# Mutating an antibody against a Citrobacter tail fiber assembly protein

The target is a tail fiber assembly protein from Citrobacter, possibly just one domain of it: DSTSAPADVVSVEKSVFEEFCVTPLDGKRRVAGDDGLPSWEEIPPPTAEEIKASAIAAAEQQKSQFLAEASEVTKGWQIDLLLGTISDEDKAKLIEWRTYIKELEGVDTSSAPKINWSEKPAV

The starting antibody Fv, with heavy (H:) and light (L:) chains each numbered sequentially and target residues left unprefixed: VH: EVKLLESGGGLVQPGGSQKLSCAASGFTFSDYWMSWVRQAPGKGLEWIGEILTDGKTTNYTPSLKDKFIISRDNAKNTLYLQMSKVRSEDTALYYCARDDPNWPAYWGQGTTLTVSS VL: DIVMTQAAFSNPVTLGTSASISCRSSKSVPEGKYGYLFYWYLQKPGQSPQLLIYQGSYRFSGVPDRFSSSGSGTDFTLRISRVEAEDVGVYYCAQLDGTIFTFGGGTKLEIK

This is the structural model for those sequences.
Amino acid sequence: DSTSAPADVVSVEKSVFEEFCVTPLDGKRRVAGDDGLPSWEEIPPPTAEEIKASAIAAAEQQKSQFLAEASEVTKGWQIDLLLGTISDEDKAKLIEWRTYIKELEGVDTSSAPKINWSEKPAV
Amino acid sequence: EVKLLESGGGLVQPGGSQKLSCAASGFTFSDYWMSWVRQAPGKGLEWIGEILTDGKTTNYTPSLKDKFIISRDNAKNTLYLQMSKVRSEDTALYYCARDDPNWPAYWGQGTTLTVSS
Amino acid sequence: DIVMTQAAFSNPVTLGTSASISCRSSKSVPEGKYGYLFYWYLQKPGQSPQLLIYQGSYRFSGVPDRFSSSGSGTDFTLRISRVEAEDVGVYYCAQLDGTIFTFGGGTKLEIK
Repeated sequence: DSTSAPADVVSVEKSVFEEFCVTPLDGKRRVAGDDGLPSWEEIPPPTAEEIKASAIAAAEQQKSQFLAEASEVTKGWQIDLLLGTISDEDKAKLIEWRTYIKELEGVDTSSAPKINWSEKPAV
Repeated sequence: EVKLLESGGGLVQPGGSQKLSCAASGFTFSDYWMSWVRQAPGKGLEWIGEILTDGKTTNYTPSLKDKFIISRDNAKNTLYLQMSKVRSEDTALYYCARDDPNWPAYWGQGTTLTVSS
Repeated sequence: DIVMTQAAFSNPVTLGTSASISCRSSKSVPEGKYGYLFYWYLQKPGQSPQLLIYQGSYRFSGVPDRFSSSGSGTDFTLRISRVEAEDVGVYYCAQLDGTIFTFGGGTKLEIK
């Protein structure tokens, strides 16, 4: 029973199985051999659907990171605006960053990896 | 079986315009991004650009983007390449390709455009 | 602008021996989850190009296992073991960076 027979190897094999979908470093994965002992085999190539999904996921992560950065950069200026203490210079920067945020929010990640990210304004 | 058949090449005078077509069959055309690639005589491959499945989003090699317009008609399973103000250096074999998922994977046989004065 | 540099001709090889074709990118090739966004194509005489290798190292459907690709960063190599007469043609590297797909200049494989 290959599912029960490699119990002493199971901690390594369970780690590999528990991290299902993790790309191995050398393009191979550990499997049970024909005799019940560990062996190596070539990893199947990813499907077109998997490649597309991973590109979309990466783009969504990048979009989220850019939006989080923009939120942090503008947080103080937004407070100053609400308090009526914002300088003219900072208000101009806030306007520029709000335009950038709107452009980011409009990005369609379904076109990944083919995305033209807007250039980040100066801080 | 993926089949791509380019047409619309031939002889064109400098300064003229031309529209190339690529008829697709053997797959669901509207599900795939499509590319155009050209090859001048004795030269290498040059990616012109692509159009995404929405029929609106296009990407071009930057040096070529004002010369070419890529369009598609998903109802007719046809990809198009419109070119304007052609010059002798536009003489080339023009290939249509299906991206799978986002690089040229299946290619037609090409159609030749010859620009001569 | 990205430039992909290949020698115009390979070192001539004897049938049945190995060949290597090099490609150098002017900037680091992007890496995705499944490998480098790097590709190899073959154009046999009188034929359309055909995809050989995608995502850095995966063989496309129907490509014999004597073709392999390795490399990282800016430098990539296609290796052809046991070169056959049908391997004659021009080999193009390519990469995807952002929205732009870029071909190398091509390397013609020569048989002694």

All structures and mutation effects here come from computational prediction, not from measurement.

1. H:L52M leaves predicted affinity about where it was. Leucine in CDR-H2 rests against S111, and methionine does the same, so this spot seems to accept either hydrophobic side chain. The starting design remains the parent sequence, the best so far, on which the next mutant is built.

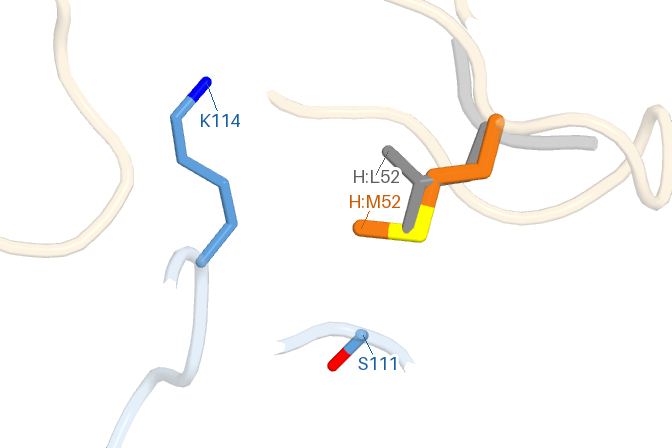
H:L52M beside S111 and K114, with the old side chain in gray, the new one in orange and target residues in blue. In every panel, a dashed line is a polar contact in that particular model; the text follows the consensus of the predictions, so the two can differ.

2. L:Y54L is expected to hurt. This framework tyrosine only grazes P45, P46 and I51, yet with leucine the antibody cannot be placed reliably on the target. Such light contacts hardly explain the loss, though the flat ring may help support the neighboring loops. Tyrosine stays.

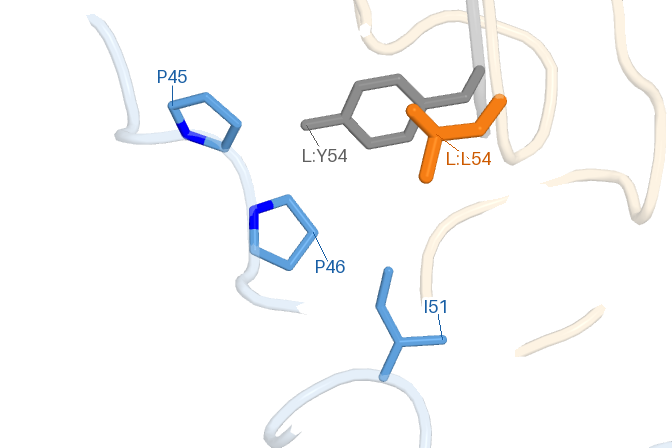
L:Y54L with target residues P45, P46 and I51.

3. With L:K33I, predicted affinity is lower. The CDR-L1 lysine lies against S54 on the target's helix, while the mutant has no dependable pose to inspect. A branched, greasy side chain may suit this polar spot less well than a flexible, charged one. The mutation is dropped.

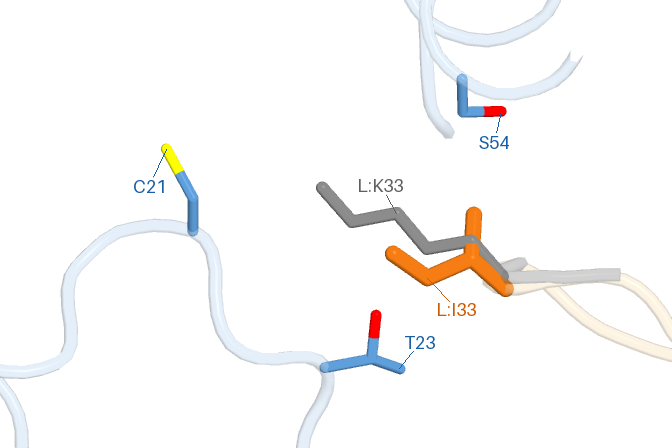
L:K33I, laid onto the earlier design's pose, with C21, T23 and S54.

4. L:Y34F + L:G98H makes little predicted difference. Phenylalanine in CDR-L1 covers P46, E50, I51 and S54 just as tyrosine does, suggesting that the hydroxyl is dispensable. In CDR-L3, histidine extends the glycine's faint contact with P113 and K114 to I115 and N116, but settles firmly on none of them. Neither mutation is kept.

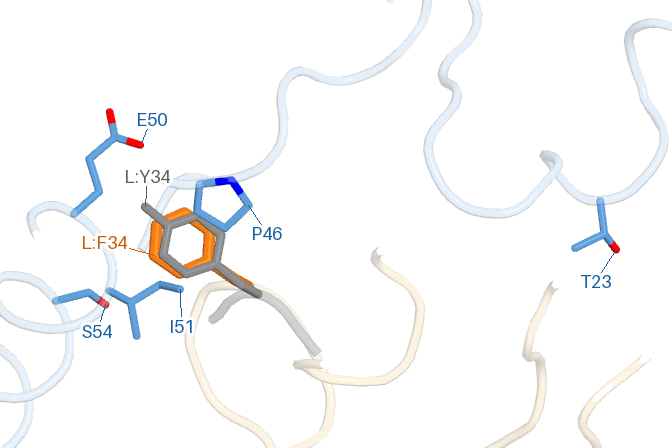
L:Y34F with T23, P46, E50, I51 and S54.

5. The modelled interface deteriorates with L:L96Y. Leucine in CDR-L3 packs against K114, which also forms a salt bridge with H:E50. A bulkier tyrosine might crowd that arrangement, but the mutant's placement is too uncertain to tell. The parent sequence is unchanged.

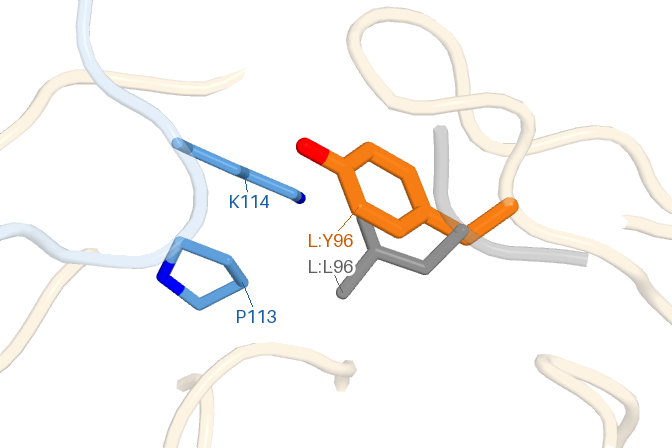
L:L96Y next to P113 and K114.

6. H:N102Y brings a large predicted gain. Asparagine in CDR-H3 contacts P113, and tyrosine keeps that contact while also reaching I51. The ring thus spans the target's helix and the loop that follows it. Aromatic faces pack well against proline and isoleucine, so better coverage of this nonpolar patch is the likely reason. This mutant becomes the parent sequence.

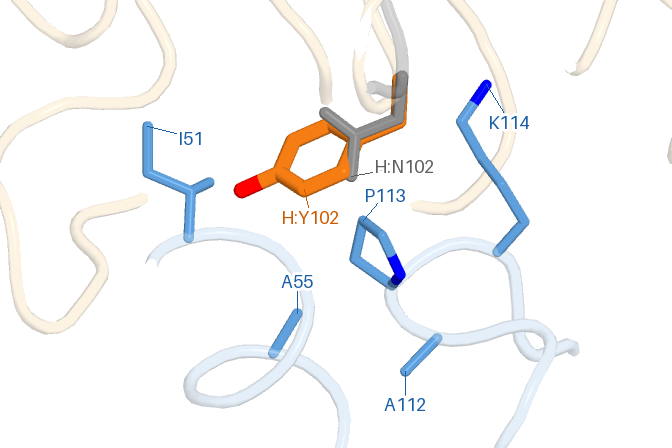
H:N102Y among I51, A55, A112, P113 and K114.

7. H:W103E gives a predicted loss. The CDR-H3 tryptophan leans on I51, whereas glutamate finds no lasting partner on the target. Elsewhere, H:Y102 gains a hydrogen bond to the I51 backbone and L:Q55 moves against I51, while H:W33 loses contact with P113. The cost may come from putting an unpaired charge beside a hydrophobic patch. Tryptophan is retained.

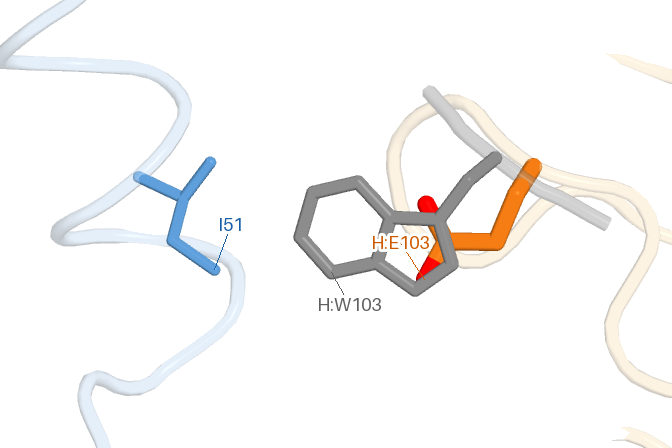
H:W103E and target residue I51.

8. Predicted affinity is higher for H:G55D + H:D99E. Position H:55 in CDR-H2 makes no consistent target contact before or after. Neither does the aspartate at H:99 in CDR-H3, but glutamate, one methylene longer, forms a salt bridge with K114. L:Q55 also comes to rest on I51, and H:W33 leaves P113. The salt bridge is a plausible explanation, although the two mutations are not tested separately. Both enter the parent sequence.

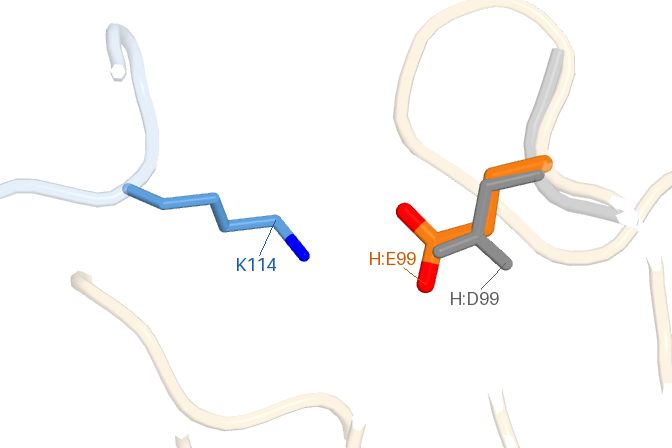
H:D99E and K114, with the old binder laid onto the new pose.

9. H:P101T + L:Y34W is expected to weaken binding. Proline in CDR-H3 sits against A48, I51 and K52, and threonine gives up A48. Tryptophan at L:34 still covers P46, E50 and I51, and trades packing on S54 for hydrogen bonds to S54 and the E50 backbone. H:W33 also loses its contact with K52. The new hydrogen bonds may not repay the lost packing or the proline's rigidity, but either mutation could be responsible. Both are discarded.

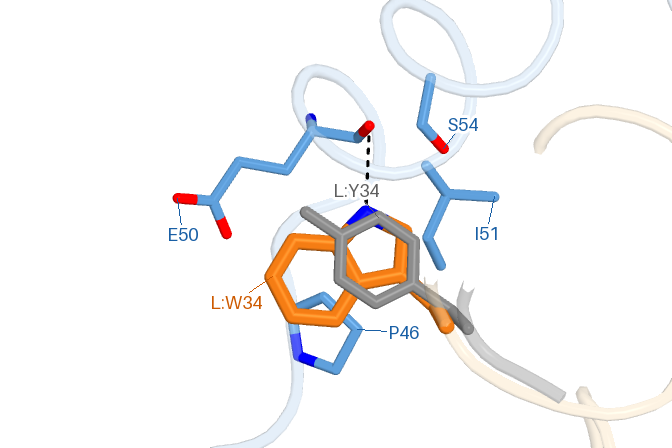
L:Y34W with P46, E50, I51 and S54.

10. H:W103I is predicted to be roughly neutral. Like glutamate in mutant 7, isoleucine fails to maintain the tryptophan's contact with I51, yet this time there is no clear penalty. That suggests the contact itself is expendable, and that glutamate's charge or polarity was the trouble. The parent sequence keeps tryptophan.

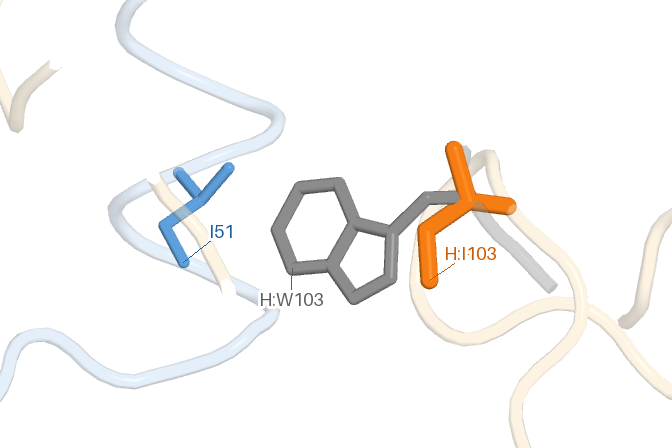
H:W103I and target residue I51.

11. For H:N59L + L:Y58L, the modelled interface deteriorates sharply. Asparagine in CDR-H2 only brushes K114 and N116, while leucine presses against K114. In CDR-L2, tyrosine covers P45 and P46, and leucine reaches only P46. A nonpolar group beside the lysine's charge could be costly, as could uncovering a proline, and this mutant alone cannot separate the two. Neither is carried forward.

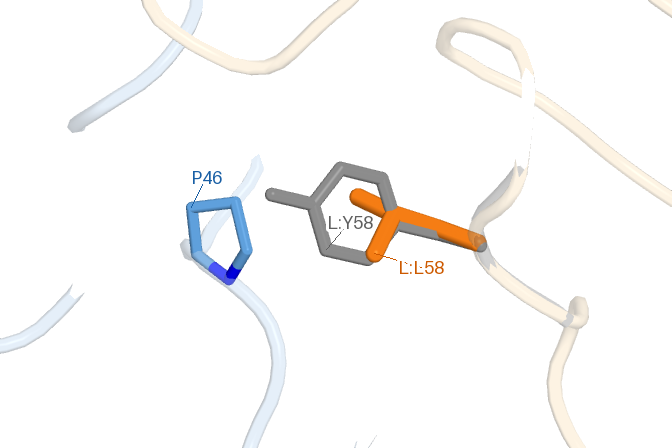
L:Y58L and P46, with the old binder laid onto the new pose.

12. H:W33D is expected to help. The CDR-H1 tryptophan packs against K52, S111 and K114, and aspartate exchanges all of this for a salt bridge with K114. Nearby, H:L52 now contacts K114 and L:L37 contacts P113, while L:L96 loosens its hold on K114. The lysine is now paired with H:D33, H:E50 and H:E99, so charge complementarity appears to be worth more here than a large ring. This is the new parent sequence.

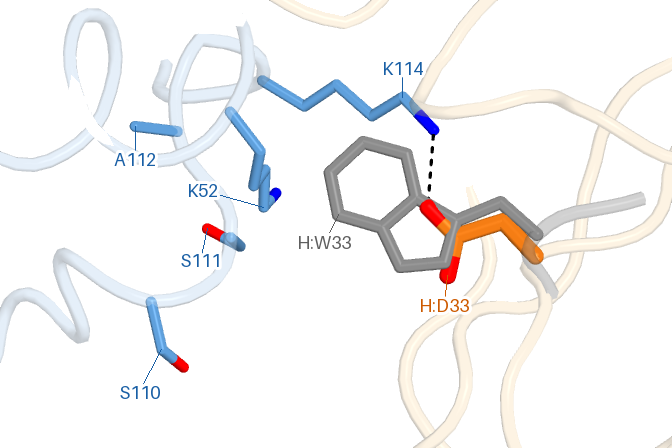
H:W33D with K52, S110, S111, A112 and K114.

13. L:Y54R + L:L96D produces a large predicted loss. In the parent sequence, L:Y54 packs against I51 and L:L96 lightly touches P113 and K114. The mutant yields no trustworthy pose, so its contacts are unknown. Arginine may be a poor neighbor for I51, and aspartate may overload an already acidic pocket, but their effects cannot be told apart. Both are rejected.

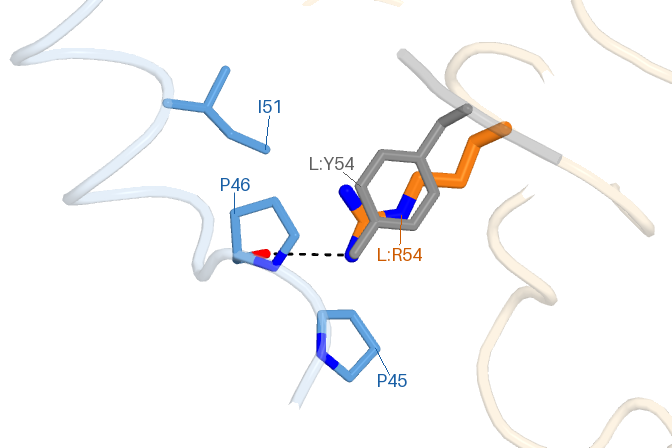
L:Y54R with P45, P46 and I51.

14. Predicted affinity barely moves with H:Y102F + L:Y54F. Phenylalanine at H:102 still spans I51 and P113, and phenylalanine at L:54 still meets I51. Removing both hydroxyls has little net effect, which points to the rings as the useful parts and fits the loss seen with leucine at L:54. The tyrosines stay.

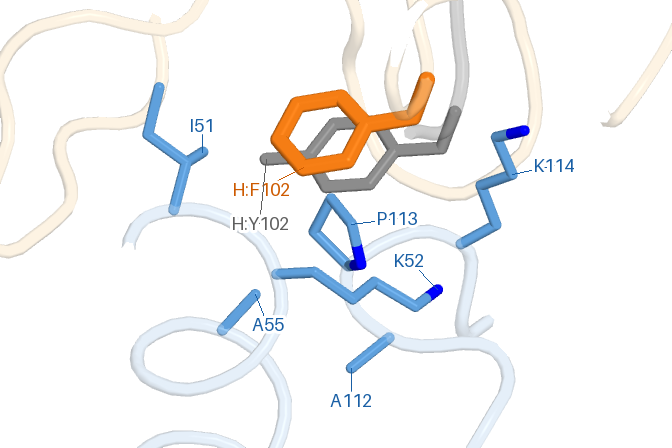
H:Y102F among I51, K52, A55, A112, P113 and K114.

15. L:Y58L on its own leaves the modelled interface about as good as before. Leucine again keeps P46 and lets go of P45, so covering P45 seems optional. This shifts suspicion for mutant 11 toward H:N59L or the combination, with the caveat that the parent sequence has since acquired H:W33D. The mutation is not adopted.

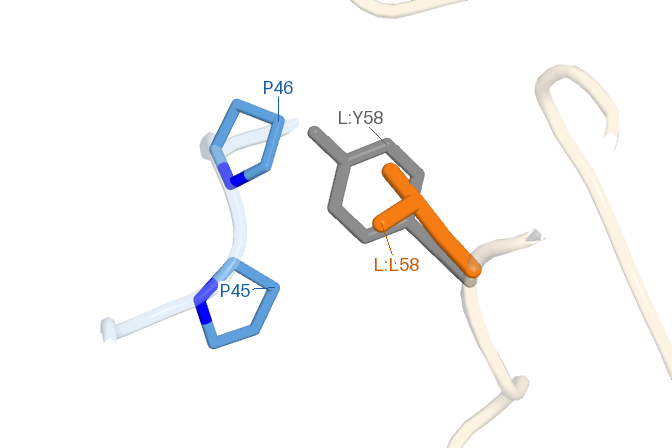
L:Y58L with P45 and P46.

The best design overall is mutant 12, which carries H:W33D + H:G55D + H:D99E + H:N102Y. It has a confidently modelled interface and a large predicted gain over the start.

Its sequence is: VH: EVKLLESGGGLVQPGGSQKLSCAASGFTFSDYDMSWVRQAPGKGLEWIGEILTDDKTTNYTPSLKDKFIISRDNAKNTLYLQMSKVRSEDTALYYCAREDPYWPAYWGQGTTLTVSS VL: DIVMTQAAFSNPVTLGTSASISCRSSKSVPEGKYGYLFYWYLQKPGQSPQLLIYQGSYRFSGVPDRFSSSGSGTDFTLRISRVEAEDVGVYYCAQLDGTIFTFGGGTKLEIK

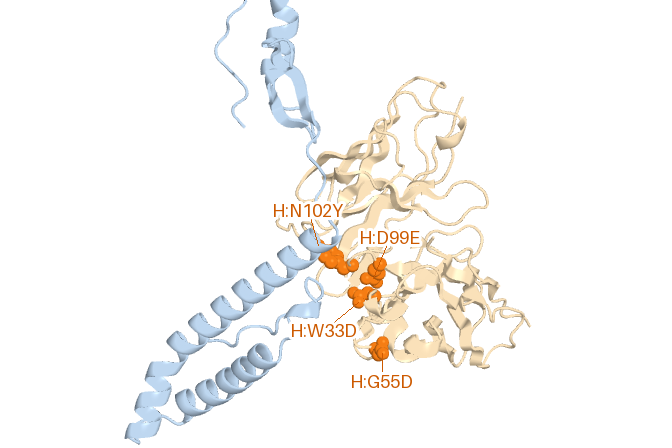
The final complex, with the target in pale blue, the binder in pale orange and side chains that differ from the start as orange spheres.

So what does this target want from a binder? The predictions favor acidic side chains around K114, provided they can reach it: aspartate at H:33 and glutamate at H:50 and H:99. H:L52 and L:T99 also pack against this lysine, and L:T99 goes on to contact I115 and hydrogen bond with N116.

They also favor nonpolar cover for I51 and P113, above all an aromatic ring at H:102 that spans both. Rings at L:34 and L:54 and the proline at H:101 pack along the same helix, and tyrosine and phenylalanine look interchangeable at the three aromatic positions. There is more freedom at H:103 and L:58, where smaller hydrophobic residues are tolerated.

The changes to avoid, according to the predictions, are glutamate at H:103, loss of the ring at L:54, isoleucine in place of L:K33 and tyrosine in place of L:L96. H:N59L, H:P101T, L:Y34W and L:L96D deserve caution too, though each appears only in a double mutant. Extra contacts alone are no guarantee: the predicted gains come with a ring on the nonpolar patch and acids paired with the lysine.